The target is an Lrp/AsnC ligand binding domain-containing protein from Lentibacter, possibly just one domain of it: MSDCVFVQLRCKPGTTYKVAEALVMKELHSELYSTSGEWDLLLKVYVPKGEDIGKFINDQLLDVVDIERSLTTLTFKVF

The starting design is a 77-residue minibinder: GVEITIEAPKNIKVKPNILPFANSKYSYGGLPLIMIILRIKDKNTGKVELASFFYDEELSEKTKKILKKYKVKVEVN

In silico complex, binder last:
């Protein structure tokens, strides 16, 4: 079972569509959204169980150029 | 919302991604800029390529070549 996290990205101005293409190529996300405000993209990501969440996300984003900042938000199931 | 119809050969998997940009930074003329990114996979070779375009814009020559290469037909409504 995978952990679900949300990743927000801020991209260098004018590069958001290039970053989006890179993310689609990787298939890192289950869902990808363009957002308004200080962040440009929002990703829903399932992290394989047993992985270090921060390391997994950082490793996947390492080779994606033009990402200025990322924020990973953890989720917890509520029943 | 935006609807996409895709025709492709049996060995070609096409996964559409529709990304509307509502931010004024990307919108001119009051309508959202909608980016469509097709992830095209040839099941026989495993090769993946992207065909990207914007809803209201002519397809780039790069995108036209990729769609022709994989015999992908796209209709956006």
């Amino acid at each position: 079972m995978s952990d679900c996290v949300f990743v927000q990205l801020r991209c260098k101005p004018g590069t958001t569509y290039k970053v989006a293409e890179a993310l689609v190529m990787k298939e890192l996300h289950s869902e990808l959204y363009s957002t308004s405000g200080e962040w440009d993209l929002l990703l829903k990501v399932y992290v394989p169980k047993g992985e270090d969440i921060g390391k997994f996300i950082n490793d996947q984003l390492l080779d994606v150029v033009d990402i200025e900042r990322s924020l990973t938000t953890l989720t917890f199931k509520v029943f | 919302g935006v609807e996409i119809t895709i025709e492709a050969p049996k060995n070609i998997k096409v996964k559409p991604n529709i990304l509307p940009f509502a931010n004024s930074k990307y919108s001119y003329g009051g309508l959202p800029l909608i980016m469509i990114i097709l992830r095209i996979k040839d099941k026989n070779t495993g090769k993946v390529e992207l065909a990207s375009f914007f809803y209201d814009e002519e397809l780039s020559e790069k995108t036209k070549k990729i769609l022709k290469k994989y015999k992908v037909k796209v209709e956006v409504n």

The site joins a helical surface of the target (T16, Y17, A20, E21, V24, M25) to loop residues E27 and H29 and a strand running from S30 to S34. It offers nonpolar surface interrupted by acidic side chains, and the binder covers it with strands 2, 3 and 4. All structures here are computer models, and all binding outcomes are predicted from them, not measured. Each trial mutates the working design, the best binder up to that point.

## Trial 1: E49S

Binder E49, on strand 4, only grazes target M25. With serine there, predicted binding is far weaker, and the mutation is dropped. The variant cannot be placed reliably on the target, a result that so marginal a contact does not explain.

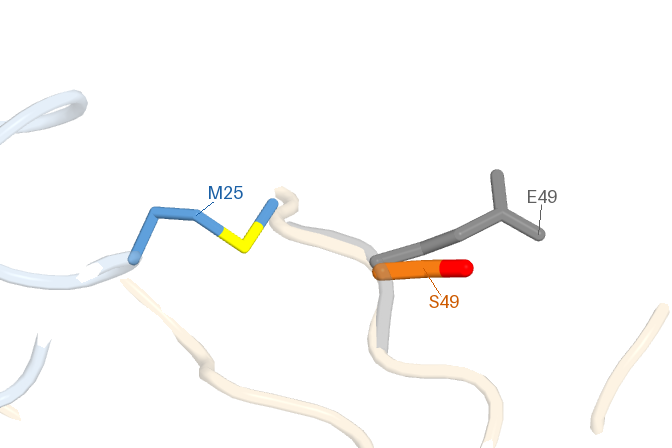
E49S near target M25, with the variant laid onto the earlier pose, the old side chain gray, the new one orange and target residues blue. These views use one predicted model apiece and draw its polar contacts as dashes; the text goes by what most predictions agree on, which may be fewer bonds.

## Trial 2: L50V

Valine shortens L50, a strand 4 residue resting against target E21 and M25. Predicted binding is about the same, so leucine stays. V50 keeps both partners and adds target V24, while binder Y26 and S52 settle against target T16 and E21, respectively. A somewhat smaller hydrophobic side chain seems adequate.

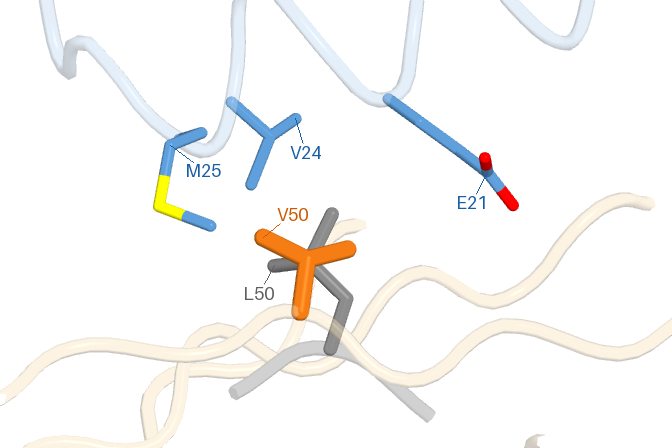
L50V beside target E21, V24 and M25.

## Trial 3: Y26Q and E49L

Binder loop residue Y26 brushes target T16 and D40, and E49 brushes target M25. The double mutant is predicted to bind far worse and is discarded. It has no dependable modeled placement, and these faint contacts do not reveal which mutation matters.

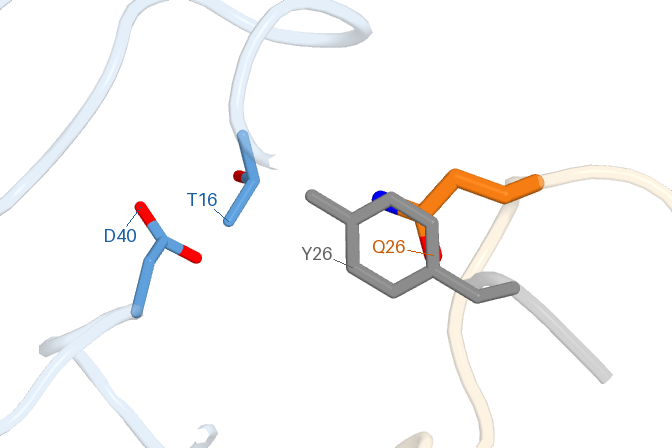
Y26Q, superimposed on the earlier pose, near target T16 and D40.

## Trial 4: L19I and E49R

L19, on strand 2, lies across target L32, Y33 and S34, whereas E49 hardly reaches target M25. Together the mutations leave predicted binding essentially unchanged, and neither is kept. I19 retains only target L32, perhaps because isoleucine branches closer to the backbone, and R49 has no lasting partner.

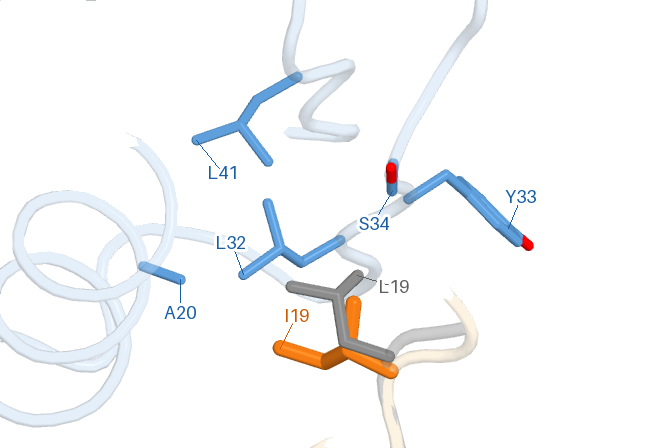
L19I with target A20, L32, Y33, S34 and L41.

## Trial 5: N17H and M35F

N17, on strand 2, sits against target V24, and M35, on strand 3, against target Y17 and E21. Predicted binding is stronger, and both mutations enter the working design. H17 and F35 keep the same partners, although binder K15 loses its salt bridge to target E27. Flat rings may cover these surfaces more fully, but neither mutation can be credited alone.

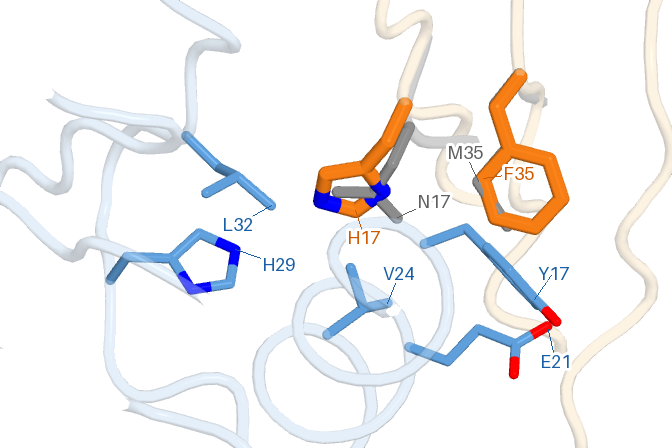
N17H and M35F among target Y17, E21, V24, H29 and L32.

## Trial 6: L50N

A polar amide replaces the binder leucine that lies on target E21 and M25. The variant is predicted to bind worse, so L50 remains. N50 still meets target M25 and forms a hydrogen bond to the backbone of target E21. That bond probably fails to repay the cost of taking an amide out of water and giving up hydrophobic surface.

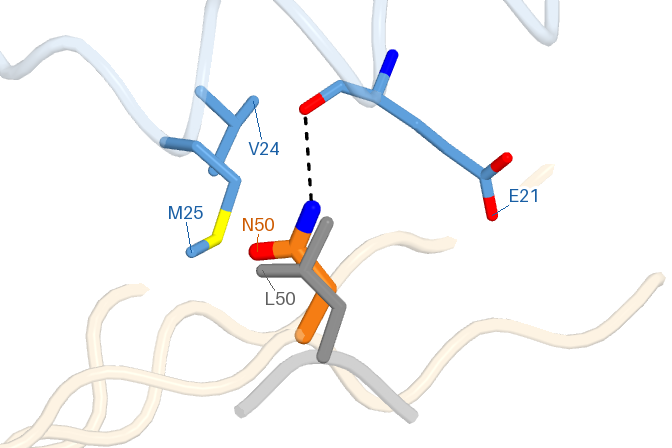
L50N next to target E21, V24 and M25.

## Trial 7: V48I and F54N

On strand 4, V48 leans on target M25 and F54 just reaches target Y17. Weaker predicted binding rules the pair out. I48 and N54 make much the same contacts, and binder K15 regains its salt bridge to target E27. Losing a large nonpolar ring near the target tyrosine may be costly, but the contacts give no clear explanation.

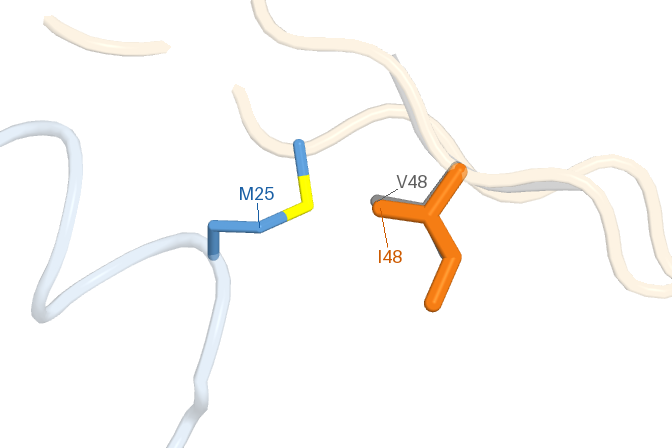
V48I against target M25.

## Trial 8: E7R and K15R

E7, on strand 1, has no persistent target contact, and K15, on strand 2, only skims target E27 and S30. This variant is predicted to bind better and becomes the working design. R15 forms a salt bridge with target E27 and a hydrogen bond to the backbone of target S30, while R7 remains unengaged. Arginine's broad guanidinium group can serve several acceptors at once, making R15 the likelier contributor, though the pair is not separated.

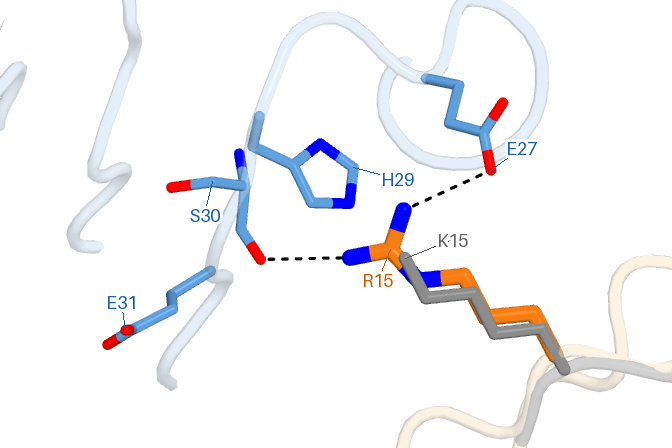
K15R with target E27, H29, S30 and E31.

## Trial 9: E49S

Serine again replaces binder E49, which still grazes target M25. Predicted binding hardly moves, and glutamate is retained. S49 has no regular contact with the target. The contrast with trial 1 suggests that the earlier loss depends on the surrounding sequence or on uncertainty in that model.

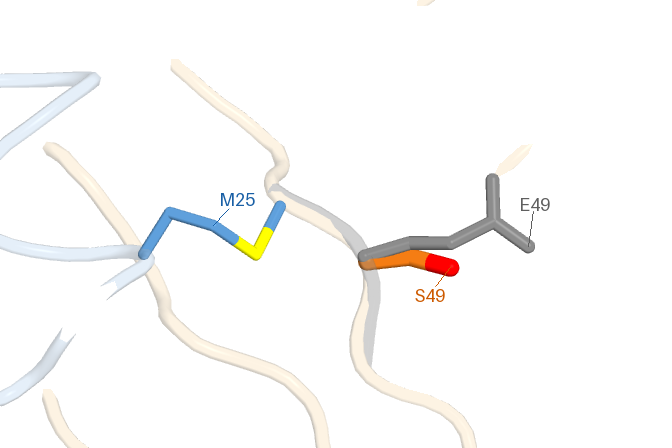
E49S beside target M25.

## Trial 10: H17F and Y28D

Binder H17 now rests on target V24 and L32 and hydrogen bonds to target H29; binder loop residue Y28 has no stable partner. Predicted binding is much weaker, and both mutations are rejected. F17 touches target V24 and H29 but lacks the ring nitrogens needed for the hydrogen bond, a plausible cause. D28 makes no lasting contact, yet could affect the binder's own loop.

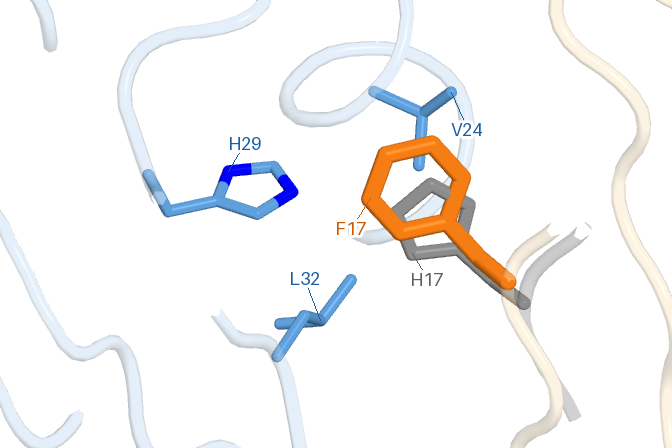
H17F among target V24, H29 and L32.

## Trial 11: R15E and K25R

R15 engages target E27 and the backbone of target S30, while binder loop residue K25 currently has no consistent contact. The variant is predicted to bind far worse and is set aside. E15 places negative charge beside target E27. R25 forms a salt bridge with target D40 but also approaches the positive target R10. Binder H17 loses target H29 and L32, and binder L19 loses target S34. Repulsion at either mutated position could be loosening strand 2.

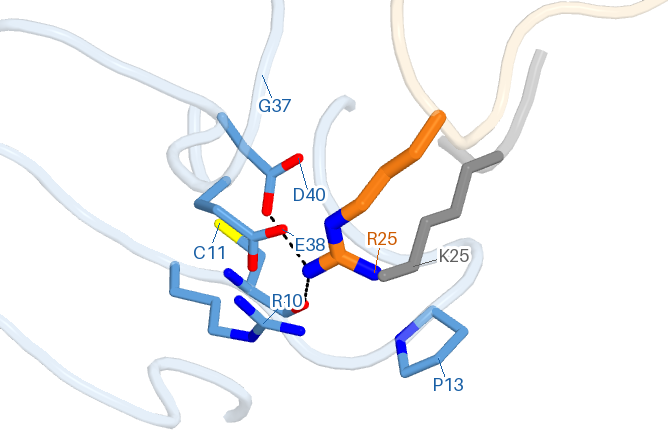
K25R near target R10, E38, D40 and their neighbors.

## Trial 12: E49D and S52V

On strand 4, E49 lightly touches target M25 and S52 hydrogen bonds to target E21. Predicted binding weakens, leaving the working design unchanged. D49 has no steady partner, V52 merely rests against target E21, and binder L19 slips off target S34. The likely cost is replacing a hydroxyl with a group that cannot donate a hydrogen bond to the carboxylate.

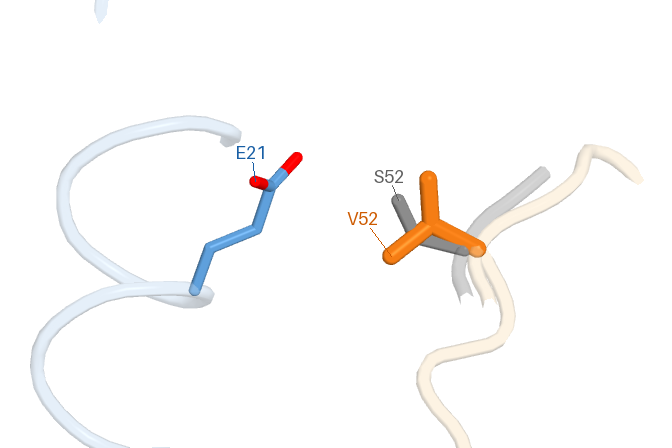
S52V beside target E21.

## Trial 13: Y28Q and L50A

Binder Y28 makes no sustained contact, whereas L50 covers target E21 and M25. Far weaker predicted binding means neither mutation is carried forward. Q28 stays unengaged and A50 still reaches both partners, but binder H17 loses target L32 and binder F35 loses target E21. A lone methyl group may be too small to support the surrounding interface, although Y28Q could also contribute.

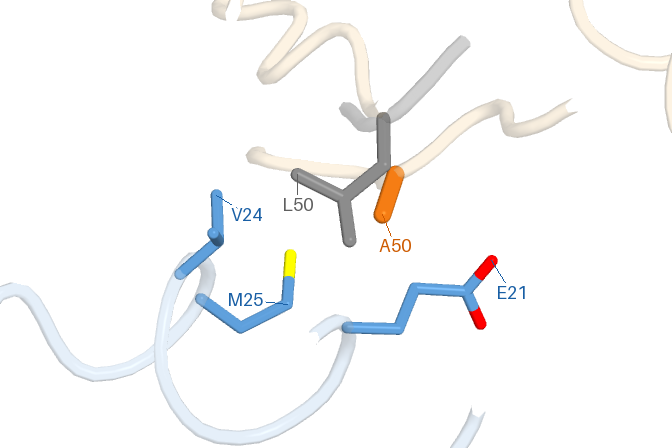
L50A with target E21, V24 and M25.

## Trial 14: F21N and L50Y

F21, on strand 2, nestles among target T16, Y17 and S34, and L50 lies on target E21 and M25. The pair is predicted to bind much worse and is dropped. No trustworthy arrangement of the complex emerges. Removing a well-seated ring at position 21, crowding the target helix at position 50, or both could be responsible.

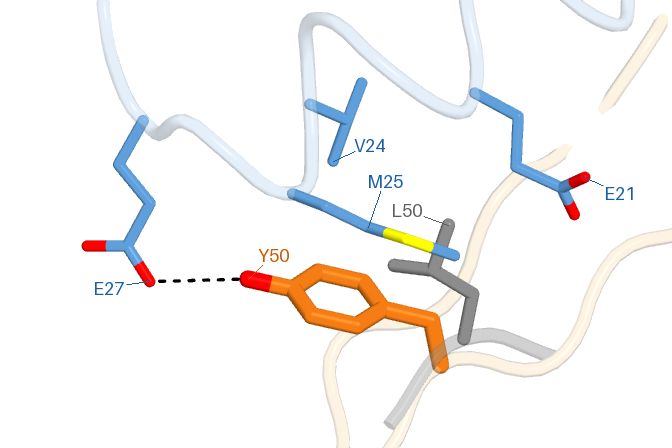
L50Y near target E21, V24, M25 and E27.

## Trial 15: F54W

Tryptophan replaces binder F54, which has no stable target contact in the working design. Predicted binding is stronger, and the mutation is adopted. W54 packs against target Y17, probably because the larger indole spans a gap that phenylalanine cannot. As the only mutation, it can be credited with the gain.

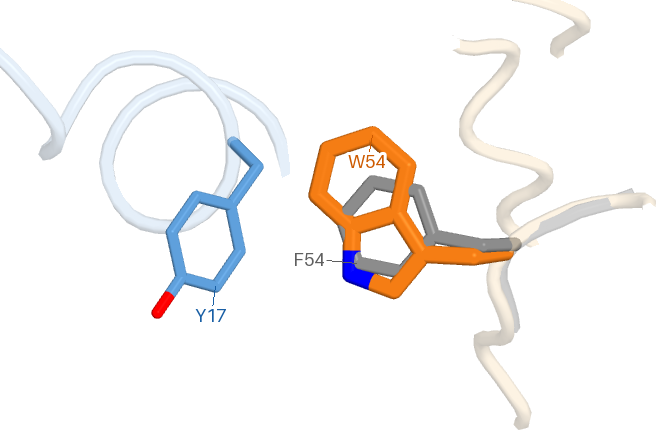
F54W beside target Y17.

## Trial 16: E49S

With W54 in place, serine is substituted for binder E49, still at the fringe of target M25. The variant is predicted to bind about as well and is not adopted. S49 finds no lasting partner, again suggesting that this side chain contributes little directly.

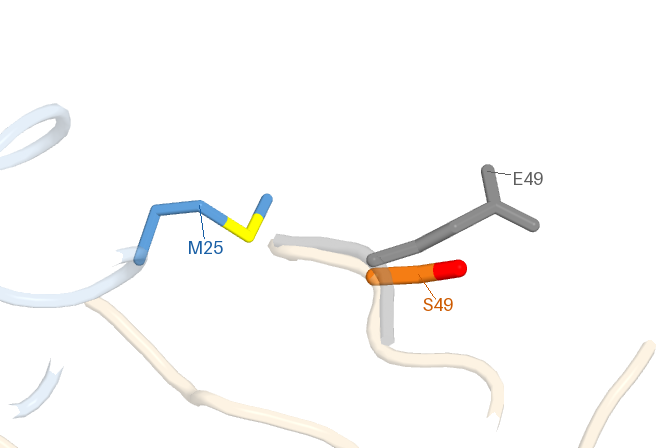
E49S near target M25.

## Trial 17: W54Y

Tyrosine replaces the binder tryptophan resting on target Y17. The result is weaker predicted binding, so W54 stays. Y54 only brushes the target ring. Since phenylalanine also falls short, the position appears to need the indole's size as well as aromatic character.

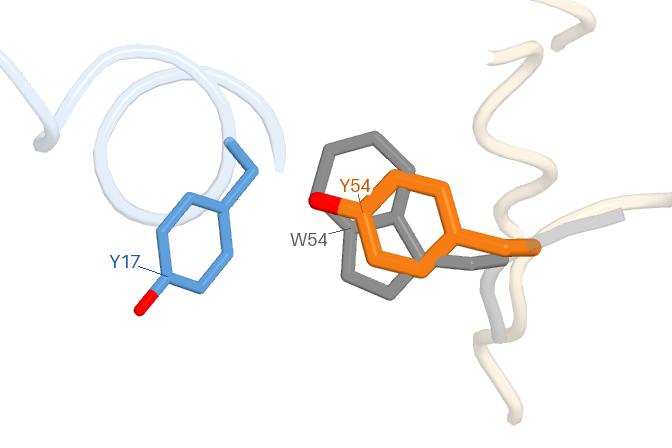
W54Y next to target Y17.

## Trial 18: V48A and I66V

V48 sits against target M25, while I66, in the binder's helix, has no regular target contact. Shortening both makes little difference to predicted binding, and the working design stands. A48 scarcely reaches target M25 and V66 remains unengaged, so the packing at position 48 seems a minor contribution.

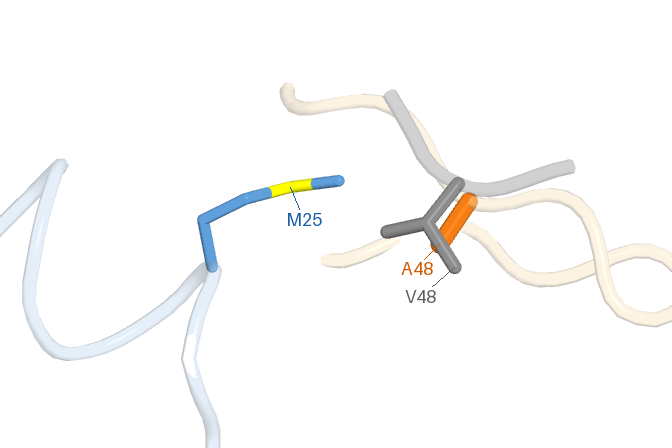
V48A beside target M25.

## Trial 19: A22E

Glutamate replaces A22, a binder loop residue without a persistent target partner. Predicted binding stays level, and alanine is kept. E22 reaches target S36 but gains no salt bridge or hydrogen bond, which may be why the added contact counts for little.

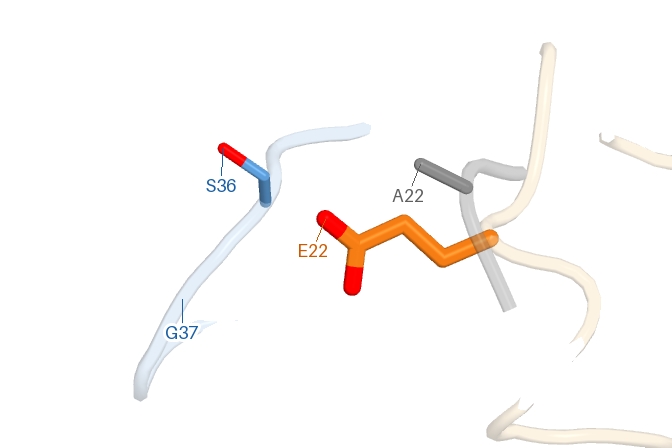
A22E near target S36 and G37.

## The resulting design

The best design carries E7R, K15R, N17H, M35F and F54W: GVEITIRAPKNIKVRPHILPFANSKYSYGGLPLIFIILRIKDKNTGKVELASFWYDEELSEKTKKILKKYKVKVEVN

It is predicted to bind far better than the starting design, and its interface is modeled with confidence.

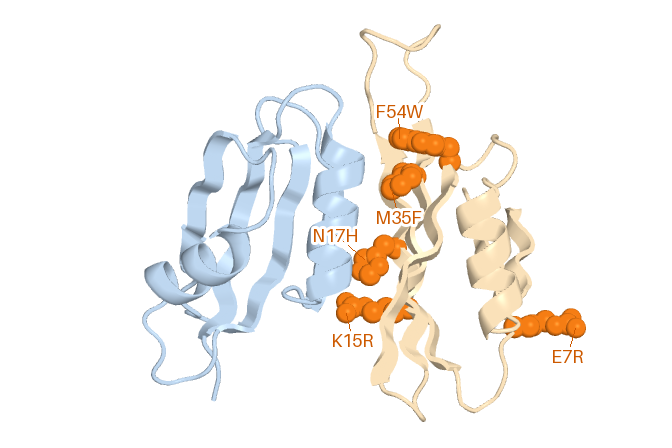
The whole final complex, with the target pale blue, the binder pale orange and side chains that differ from the start as orange spheres.

## What this target wants from a binder

The predictions favor broad nonpolar coverage of the target helix. Binder F21, F35 and W54 gather around target Y17, with tryptophan preferred to smaller rings at position 54. Binder I37, never varied, covers target A20, E21 and V24. Position 50 suits a medium aliphatic side chain, leucine or valine, against target E21 and M25. Along the target strand, binder L19 supplies further packing, and the backbone of binder P20 hydrogen bonds to target S34.

The target's polar groups call for matching partners. Binder R15 and R39 pair with target E27, and the unvaried R39 also hydrogen bonds to the backbone of target V24 and M25. Binder H17 combines packing with a hydrogen bond to target H29, and binder S52 offers a hydroxyl to target E21.

The models disfavor asparagine at binder position 50. Paired mutations also argue, less certainly, against an acid at 15, phenylalanine at 17, a small polar residue at 21, alanine or tyrosine at 50, and valine at 52. Both variants that replace binder Y28 fare poorly too, so a residue without target contacts should not be assumed free to change.